The site on this 3-dehydroquinate dehydratase from Verrucomicrobiota posed a problem of mixed chemistry. Its helices and loops set arginines directly beside glutamates, with aromatic, aliphatic and small polar residues close by. An antibody Fv covering such a surface had to accommodate charges of both signs and bury nonpolar groups without stranding their polar neighbours. Every structure and every statement about binding below came from computational prediction, and none from measurement.

Target sequence: MQWEFFQSNHEGALIDKIAALADAKFDGLVFNPGAFTHTSVALRDALAGAGLRTVEVHISNIYRREEFRHHSYTAAVSQAVITGLGFEGYHAAVRFLLKA

Starting Fv: VH: QVQLQQSDAELVKPGASVKISCKASGYDFKYQYIHWVKQKPEQGLEWIGYIYGKDGKTKYNEKFKGKATLTADKSSSTAYMQLNSLTSEDSAVYFCKMQPPQYWGQGTTLTVSS VL: DIVMTQSQKFMSTSLGNRVSVTCKASQNVDDDVAWFQQKPGQSPKTLIYSASIRQSGVPDRFTGSGSGTDFTLTINNVQSEDLAEYFCQQDFKSPLTFGGGTKLEIK

This is the structural model for those sequences.
């Protein structure tokens, strides 16, 4: 099992990392896009182009927040979305991807 | 790069109306919420409301209902705020901002001269 | 409405020091708090969002912490350009509301 962790506040860095993971032929991606969830067509397109089996994760339940936080560009190209389970959402996403 | 460019400062008489513009660039306007914020000199900030670029849906702070009207023109990527029945209490700097992501316009100073 | 309270209106410090600006919400706002910096004659600049996430381009010496009702902006190694007013805002529930501000001075 090979793991990589990456965090950035920079959209371009996240895009570059997604491409690098695809080039290295990683099997899956657990992705919390943070604020880019609601804004980034570029991240959506990067995920679609990379073809990585992706689970999108949010710590808090985004649907309890204000309406401007309900839409996710990246969800449309993710296999699943987990929201509102805190850090346990990451564990669930990893378990899901490992069952392939 | 994201940029919010607001219209120039306004000097108006009591009872008039004014329309402040906020032109967005660097992001796809139709997927953005443009918020408006009032700041009186040496005082705090008040949230007025927002407008969604795609369909023009608005939400207002109840305090500003009837005072402010938010509109948008997605063909020009521009949001507008009209303020009606102006009084000296409306004199302030008005900001537009995206949220999310969080970017601020440069502000538009409105002076209502009695 | 959710009231955001910044109990310290003014704070004084020296260059290089560490300062903490506090903000208290009148009810739980999860981590839906942002911090803004405003210099005289300028628009606000976003420093922190989601309580602890630094906005792109903001120096590492700015950190945010807290959740629920108690939030803190910490400025480490204060620089002369940090002389400004600092505001918190909750964006958990409409109407979105701001704290009253904390002016940071360098003595």

Heavy- and light-chain residues carry the prefixes H: and L:, and target residues carry none. Numbering is sequential along each chain. The starting design, for which no reliable binding mode was predicted, served as the first running best.

## Variant 1: both chains

H:K59→S/L:D32→G/L:Y49→F/L:S50→N likely gave a poorer binder than the running best. The mutations removed charges from CDR-H2 and CDR-L1, took the hydroxyl from a framework tyrosine and placed an amide in CDR-L2. Neither design could be positioned reliably on the target, so contacts could not explain the difference. The starting design was retained.

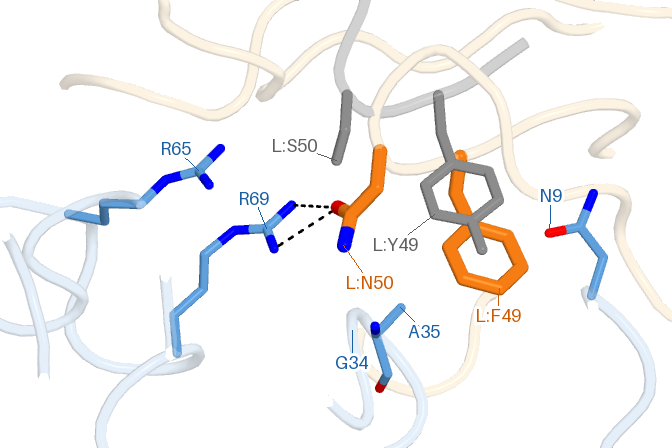
L:Y49→F/L:S50→N near target N9, A35, R65 and R69, with old side chains in gray, new ones in orange and target residues in blue. These views use one predicted model apiece and draw its polar contacts as dashes; a bond that most other predictions lack is treated as absent in the text.

## Variant 2: heavy position 100

In CDR-H3, H:P100→H greatly strengthened predicted binding. The Fv now adopted a well-defined orientation, with H:H100 lying against A35 and F36 in a target helix. Histidine offers a flat ring suited to these nonpolar residues, and replacing proline also frees the backbone and restores its NH group. Either effect may have helped the loop settle. This variant became the running best.

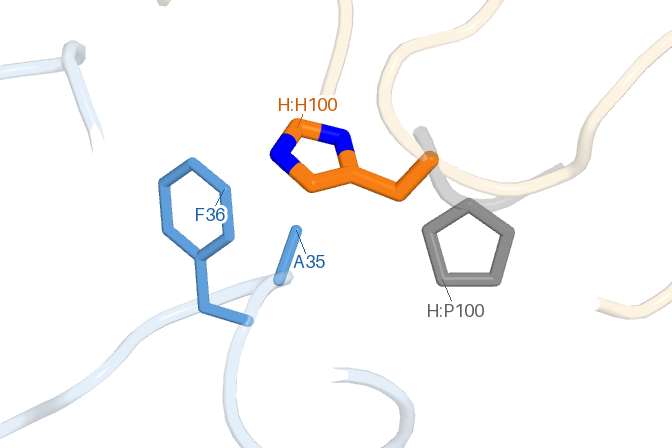
H:P100→H with target A35 and F36, the old binder superposed on the new pose.

## Variant 3: heavy position 33

The H:Y33→F substitution was neutral with respect to predicted affinity. Both rings rested against F68, suggesting that this CDR-H1 position supplied aromatic surface and that the tyrosine hydroxyl added little. Tyrosine was kept.

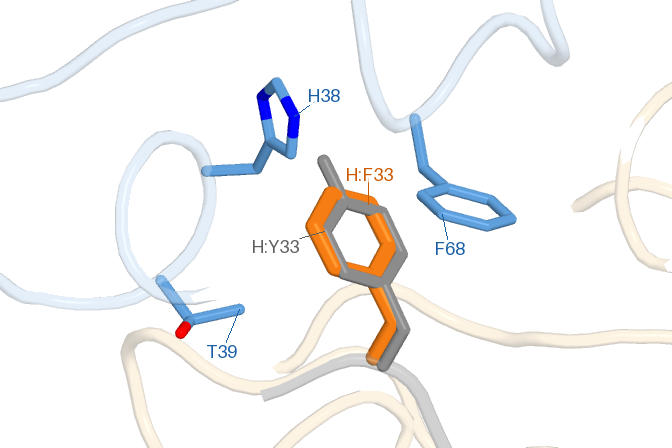
H:Y33→F with target H38, T39 and F68.

## Variant 4: light position 54

The L:R54→Y variant was predicted to bind about as strongly as the running best. This CDR-L2 residue hydrogen-bonded to N9 through its backbone before and after the mutation, which probably explained why a charged side chain could be exchanged for an aromatic one. The mutation was not adopted.

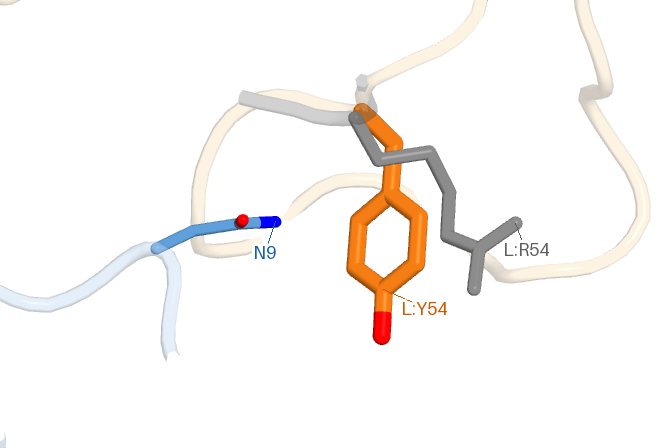
L:R54→Y with target N9.

## Variant 5: heavy position 52

Binding was modelled for H:Y52→T, which neither helped nor hurt appreciably. The short threonine in CDR-H2 lost the tyrosine's hydrogen bond to Y73 and found no stable partner, while H:Y50 lost its hold on E66. Meanwhile, H:Q32 and the backbone of H:H100 engaged T39, so gains may have offset losses. The running best was unchanged.

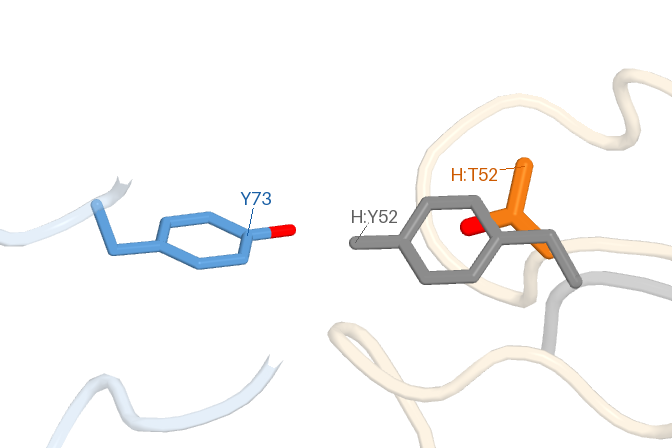
H:Y52→T with target Y73.

## Variant 6: CDR-H1, CDR-L1 and CDR-L3

With the running best as the baseline, H:Y31→R/L:D32→G/L:D91→G/L:S94→T sharply lowered predicted affinity, and the complex no longer had a dependable geometry. Previously, H:Y31 had lain against V41 and Y73, and L:S94 had hydrogen-bonded to E66. L:D32 had formed salt bridges with R65 and R69, while L:D91 had paired with R69 and touched F68. Removing both carboxylates from this basic patch was a plausible cause, although no mutation was isolated. The set was discarded.

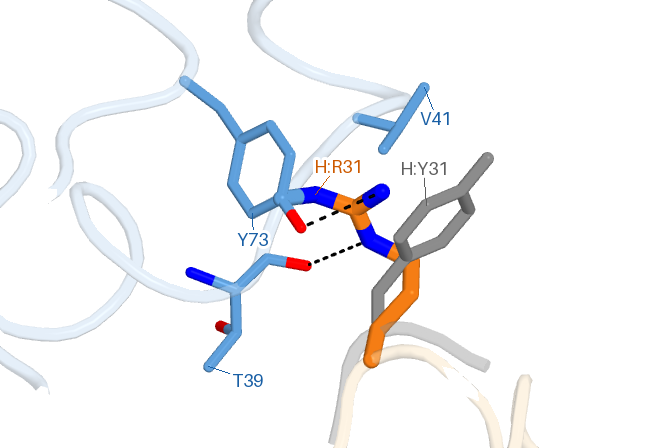
H:Y31→R with target T39, V41 and Y73.

## Variant 7: light position 56

L:S56→L likely produced a better binder than the running best. The CDR-L2 serine had made no persistent contact, whereas leucine reached H10 in a target loop. Covering the imidazole with an aliphatic side chain apparently outweighed the loss of contact between L:I53 and N9. The mutation was carried forward.

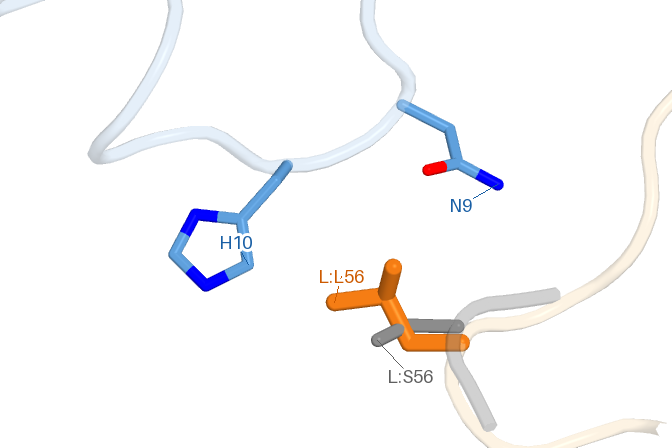
L:S56→L with target N9 and H10.

## Variant 8: tyrosine and aspartate positions

Across CDR-H1, CDR-L1 and CDR-L3, H:Y31→H/L:D30→V/L:D32→E/L:D91→Y severely weakened predicted binding and left no credible binding mode. Valine could not reproduce the salt bridge from L:D30 to R64, nor tyrosine that from L:D91 to R69. Glutamate preserved the charge facing R65 and R69 but lengthened its reach, and histidine offered V41 and Y73 a smaller ring. The result again pointed to the aspartates as a group, without establishing which mattered most. None of these mutations was kept.

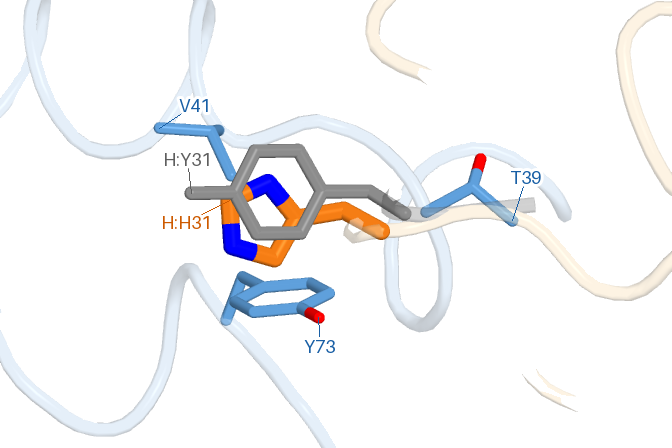
H:Y31→H with target T39, V41 and Y73.

## Variant 9: heavy position 50

The H:Y50→L substitution reduced predicted affinity. The CDR-H2 tyrosine had spanned E66 and F68 and hydrogen-bonded to the glutamate. Leucine retained only the F68 contact, although H:Y33 newly touched T39. A ring bearing a hydroxyl seemed better suited to this boundary between charged and nonpolar surface. Because variant 5 had lost the same E66 contacts without a net penalty, their loss may not have been the whole explanation. Tyrosine remained.

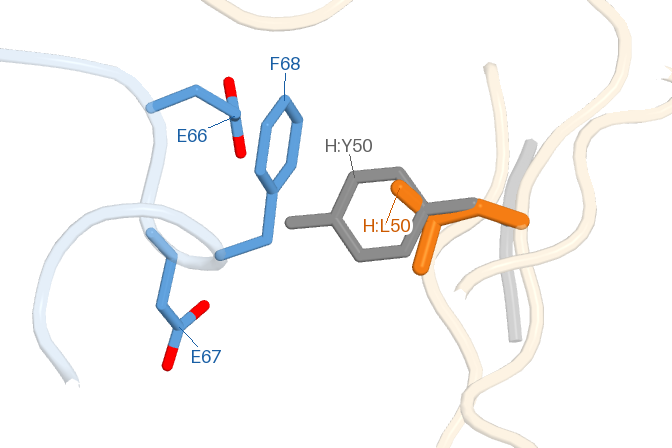
H:Y50→L with target E66, E67 and F68.

## Variant 10: light position 94

The L:S94→A variant was expected to bind about as strongly as the running best. Alanine gave up the side-chain hydrogen bond to E66 but preserved the one from the CDR-L3 backbone, and H:Y27 gained a bond to the backbone of T39. The serine hydroxyl thus appeared dispensable. The running best stood.

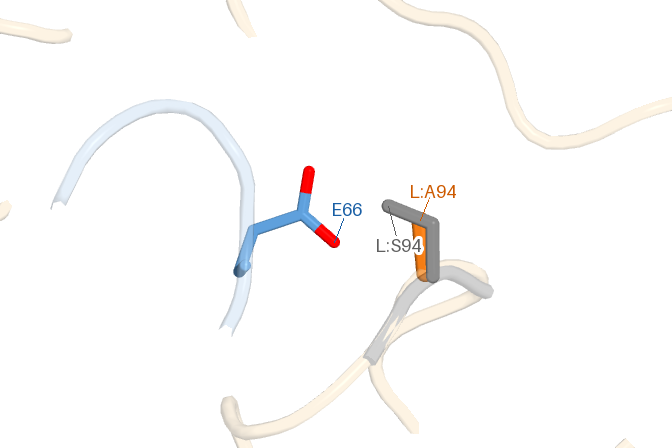
L:S94→A with target E66.

## Variant 11: CDR-H1, CDR-H2 and CDR-L3

Binding was computed for H:Y33→W/H:Y52→W/H:G53→A/L:S94→A, which proved an improvement. H:W33 kept the contact with F68 and added a hydrogen bond to the backbone of H38. H:W52 maintained a hydrogen bond to Y73 and also lay against H71. H:A53, like the glycine before it, had no lasting target contact, and L:A94 again bound E66 through its backbone. Elsewhere, the H:Y31 backbone engaged Y73 and L:L96 met E66.

Indole combines a broad face with an NH donor, making the tryptophans plausible contributors, particularly as L:S94→A had been neutral alone. Neither was tested separately, however. The whole set entered the running best.

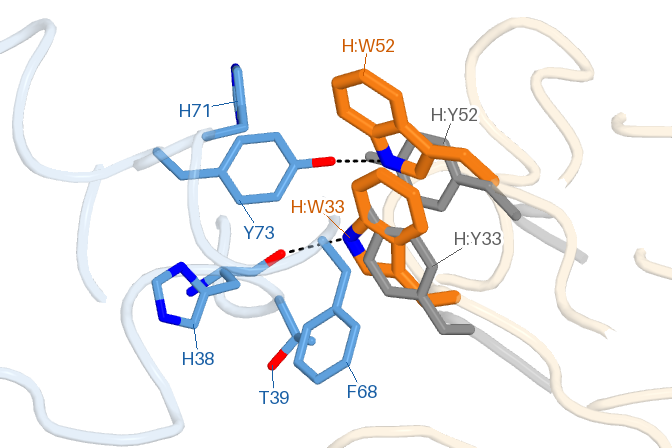
H:Y33→W/H:Y52→W with target H38, T39, F68, H71 and Y73.

## Variant 12: heavy position 100

Relative to the running best, H:H100→N lowered predicted affinity. Histidine had covered A35 and F36 and, in this background, made a backbone hydrogen bond to T39. Asparagine touched only A35, and the bond from H:W33 to H38 also disappeared. Since asparagine likewise has a backbone NH, the histidine ring itself seemed to matter, perhaps by seating the loop against F36. Histidine was retained.

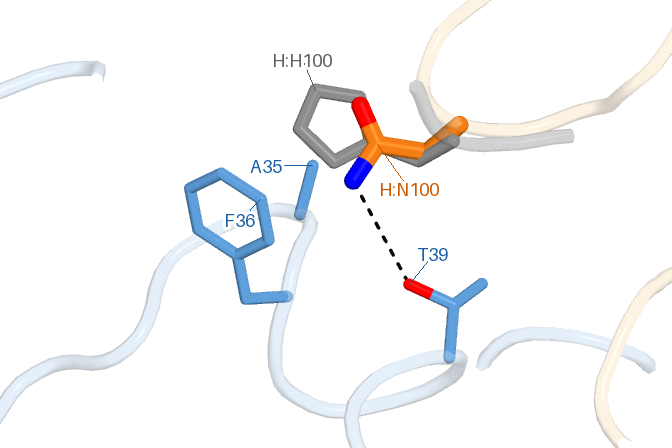
H:H100→N with target A35, F36 and T39.

## Variant 13: light position 94

L:A94→D likely made a poorer binder than the running best. The backbone hydrogen bond to E66 survived, but the new carboxylate sat close to that of the glutamate, and L:D91 lost contact with F68. As serine and alanine had been interchangeable here, charge repulsion was the most natural explanation. Alanine was kept.

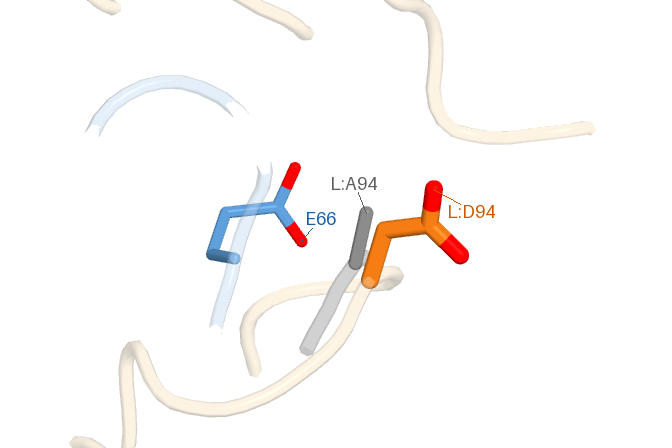
L:A94→D with target E66.

## Variant 14: CDR-H2, CDR-H3 and CDR-L3

In these loops, H:Y50→K/H:K59→S/H:Q99→L/L:D91→L greatly weakened predicted binding, and the Fv could no longer be placed with confidence. The original residues had surrounded one short stretch of the target. H:Y50 had contacted E66 and F68, H:K59 had formed salt bridges with E66 and E67, H:Q99 had rested on T39 and F68, and L:D91 had paired with R69. Losing charge partners on both sides of F68 may have been decisive, and the lysine introduced near E66 did not rescue the combination. Individual effects could not be separated, and the variant was set aside.

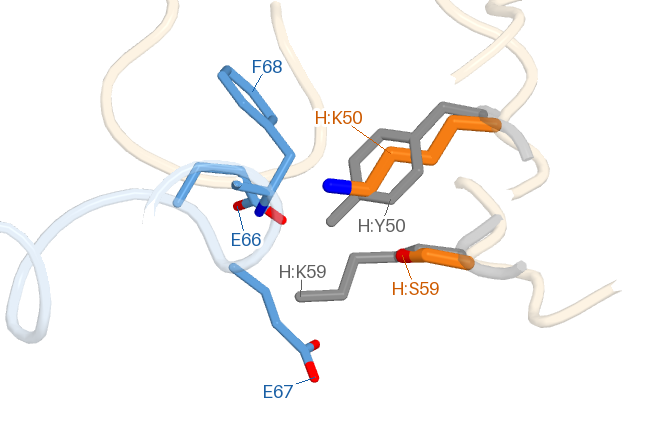
H:Y50→K/H:K59→S with target E66, E67 and F68, the variant superposed on the earlier design's pose.

## Variant 15: heavy position 31

The H:Y31→W substitution had essentially no effect on predicted affinity. Tryptophan reproduced the contacts with V41 and Y73, including the backbone hydrogen bond to the latter. Tyrosine apparently covered the available surface already, and it was left in place.

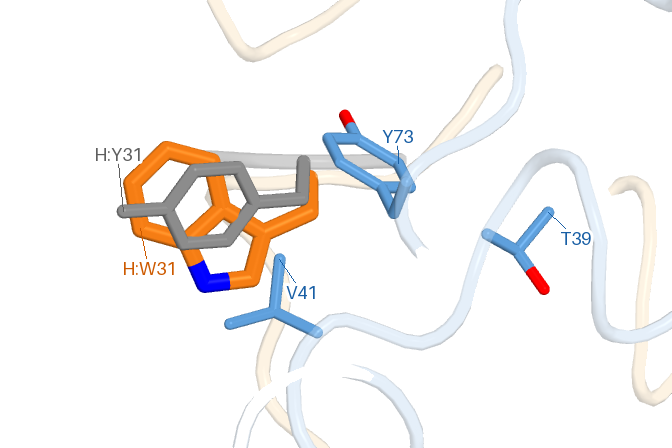
H:Y31→W with target T39, V41 and Y73.

## Variant 16: CDR-H1, CDR-H2 and CDR-L1

The H:Y27→R/H:Y31→R/H:Y50→F/L:D30→E variant was predicted to bind far less strongly. H:R27 only grazed E11, to which the tyrosine had hydrogen-bonded, despite their complementary charges. H:R31 still lay on V41 and Y73 but lost its backbone bond and brought positive charge near R44. H:F50 kept its packing but could not hydrogen-bond to E66, and L:E30 paired with R65 instead of R64.

Although H:H35 gained contact with F68, H:Q32 left T39, and H:W33 and H:W52 lost their hydrogen bonds to H38 and Y73. The penalty probably reflected this broad loosening of the heavy-chain interface and could not be assigned to one mutation. The variant was rejected.

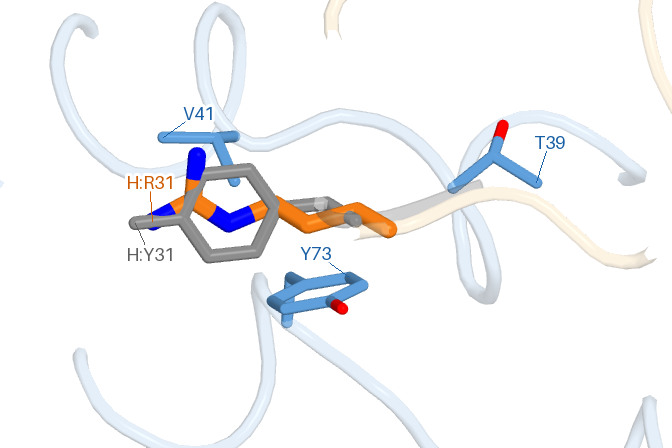
H:Y31→R with target T39, V41 and Y73.

## The resulting design

The best design overall was variant 11, which carried H:Y33→W/H:Y52→W/H:G53→A/H:P100→H/L:S56→L/L:S94→A relative to the start. It was predicted to bind far better than the starting Fv, through a confidently modelled interface.

Final Fv: VH: QVQLQQSDAELVKPGASVKISCKASGYDFKYQWIHWVKQKPEQGLEWIGYIWAKDGKTKYNEKFKGKATLTADKSSSTAYMQLNSLTSEDSAVYFCKMQHPQYWGQGTTLTVSS VL: DIVMTQSQKFMSTSLGNRVSVTCKASQNVDDDVAWFQQKPGQSPKTLIYSASIRQLGVPDRFTGSGSGTDFTLTINNVQSEDLAEYFCQQDFKAPLTFGGGTKLEIK

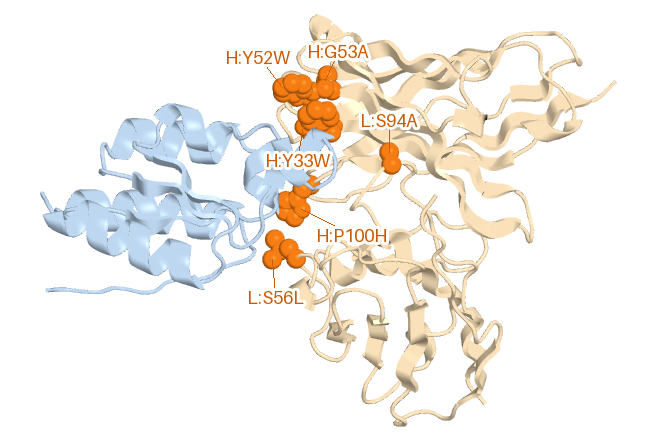
The whole final complex, with the target in pale blue, the binder in pale orange and side chains that differ from the start as orange spheres.

## Requirements of the site

The predictions favored rings against the target's nonpolar surface. Histidine at H:100, facing A35 and F36, gave the largest gain and outperformed both proline and asparagine. Tyrosine suited H:50 between E66 and F68, and either tyrosine or tryptophan served at H:31 against V41 and Y73. Tryptophans at H:33 and H:52 were favored as part of a combination, while leucine at L:56 was independently beneficial beside H10.

The charged stretch from R64 to R69 was best matched residue by residue. Aspartates at L:30, L:32 and L:91 faced the arginines, and lysines at H:57 and H:59 faced the glutamates, although the evidence for these pairings came from modelled contacts and combined mutations. L:54 and L:94 bound through their backbones and allowed some variation, with a small neutral residue preferred at L:94. The predictions argued against removing the light-chain aspartates, replacing the rings at H:50 or H:100 with leucine or asparagine respectively, and placing like charges together, as with aspartate beside E66 and, less certainly, arginine near R44.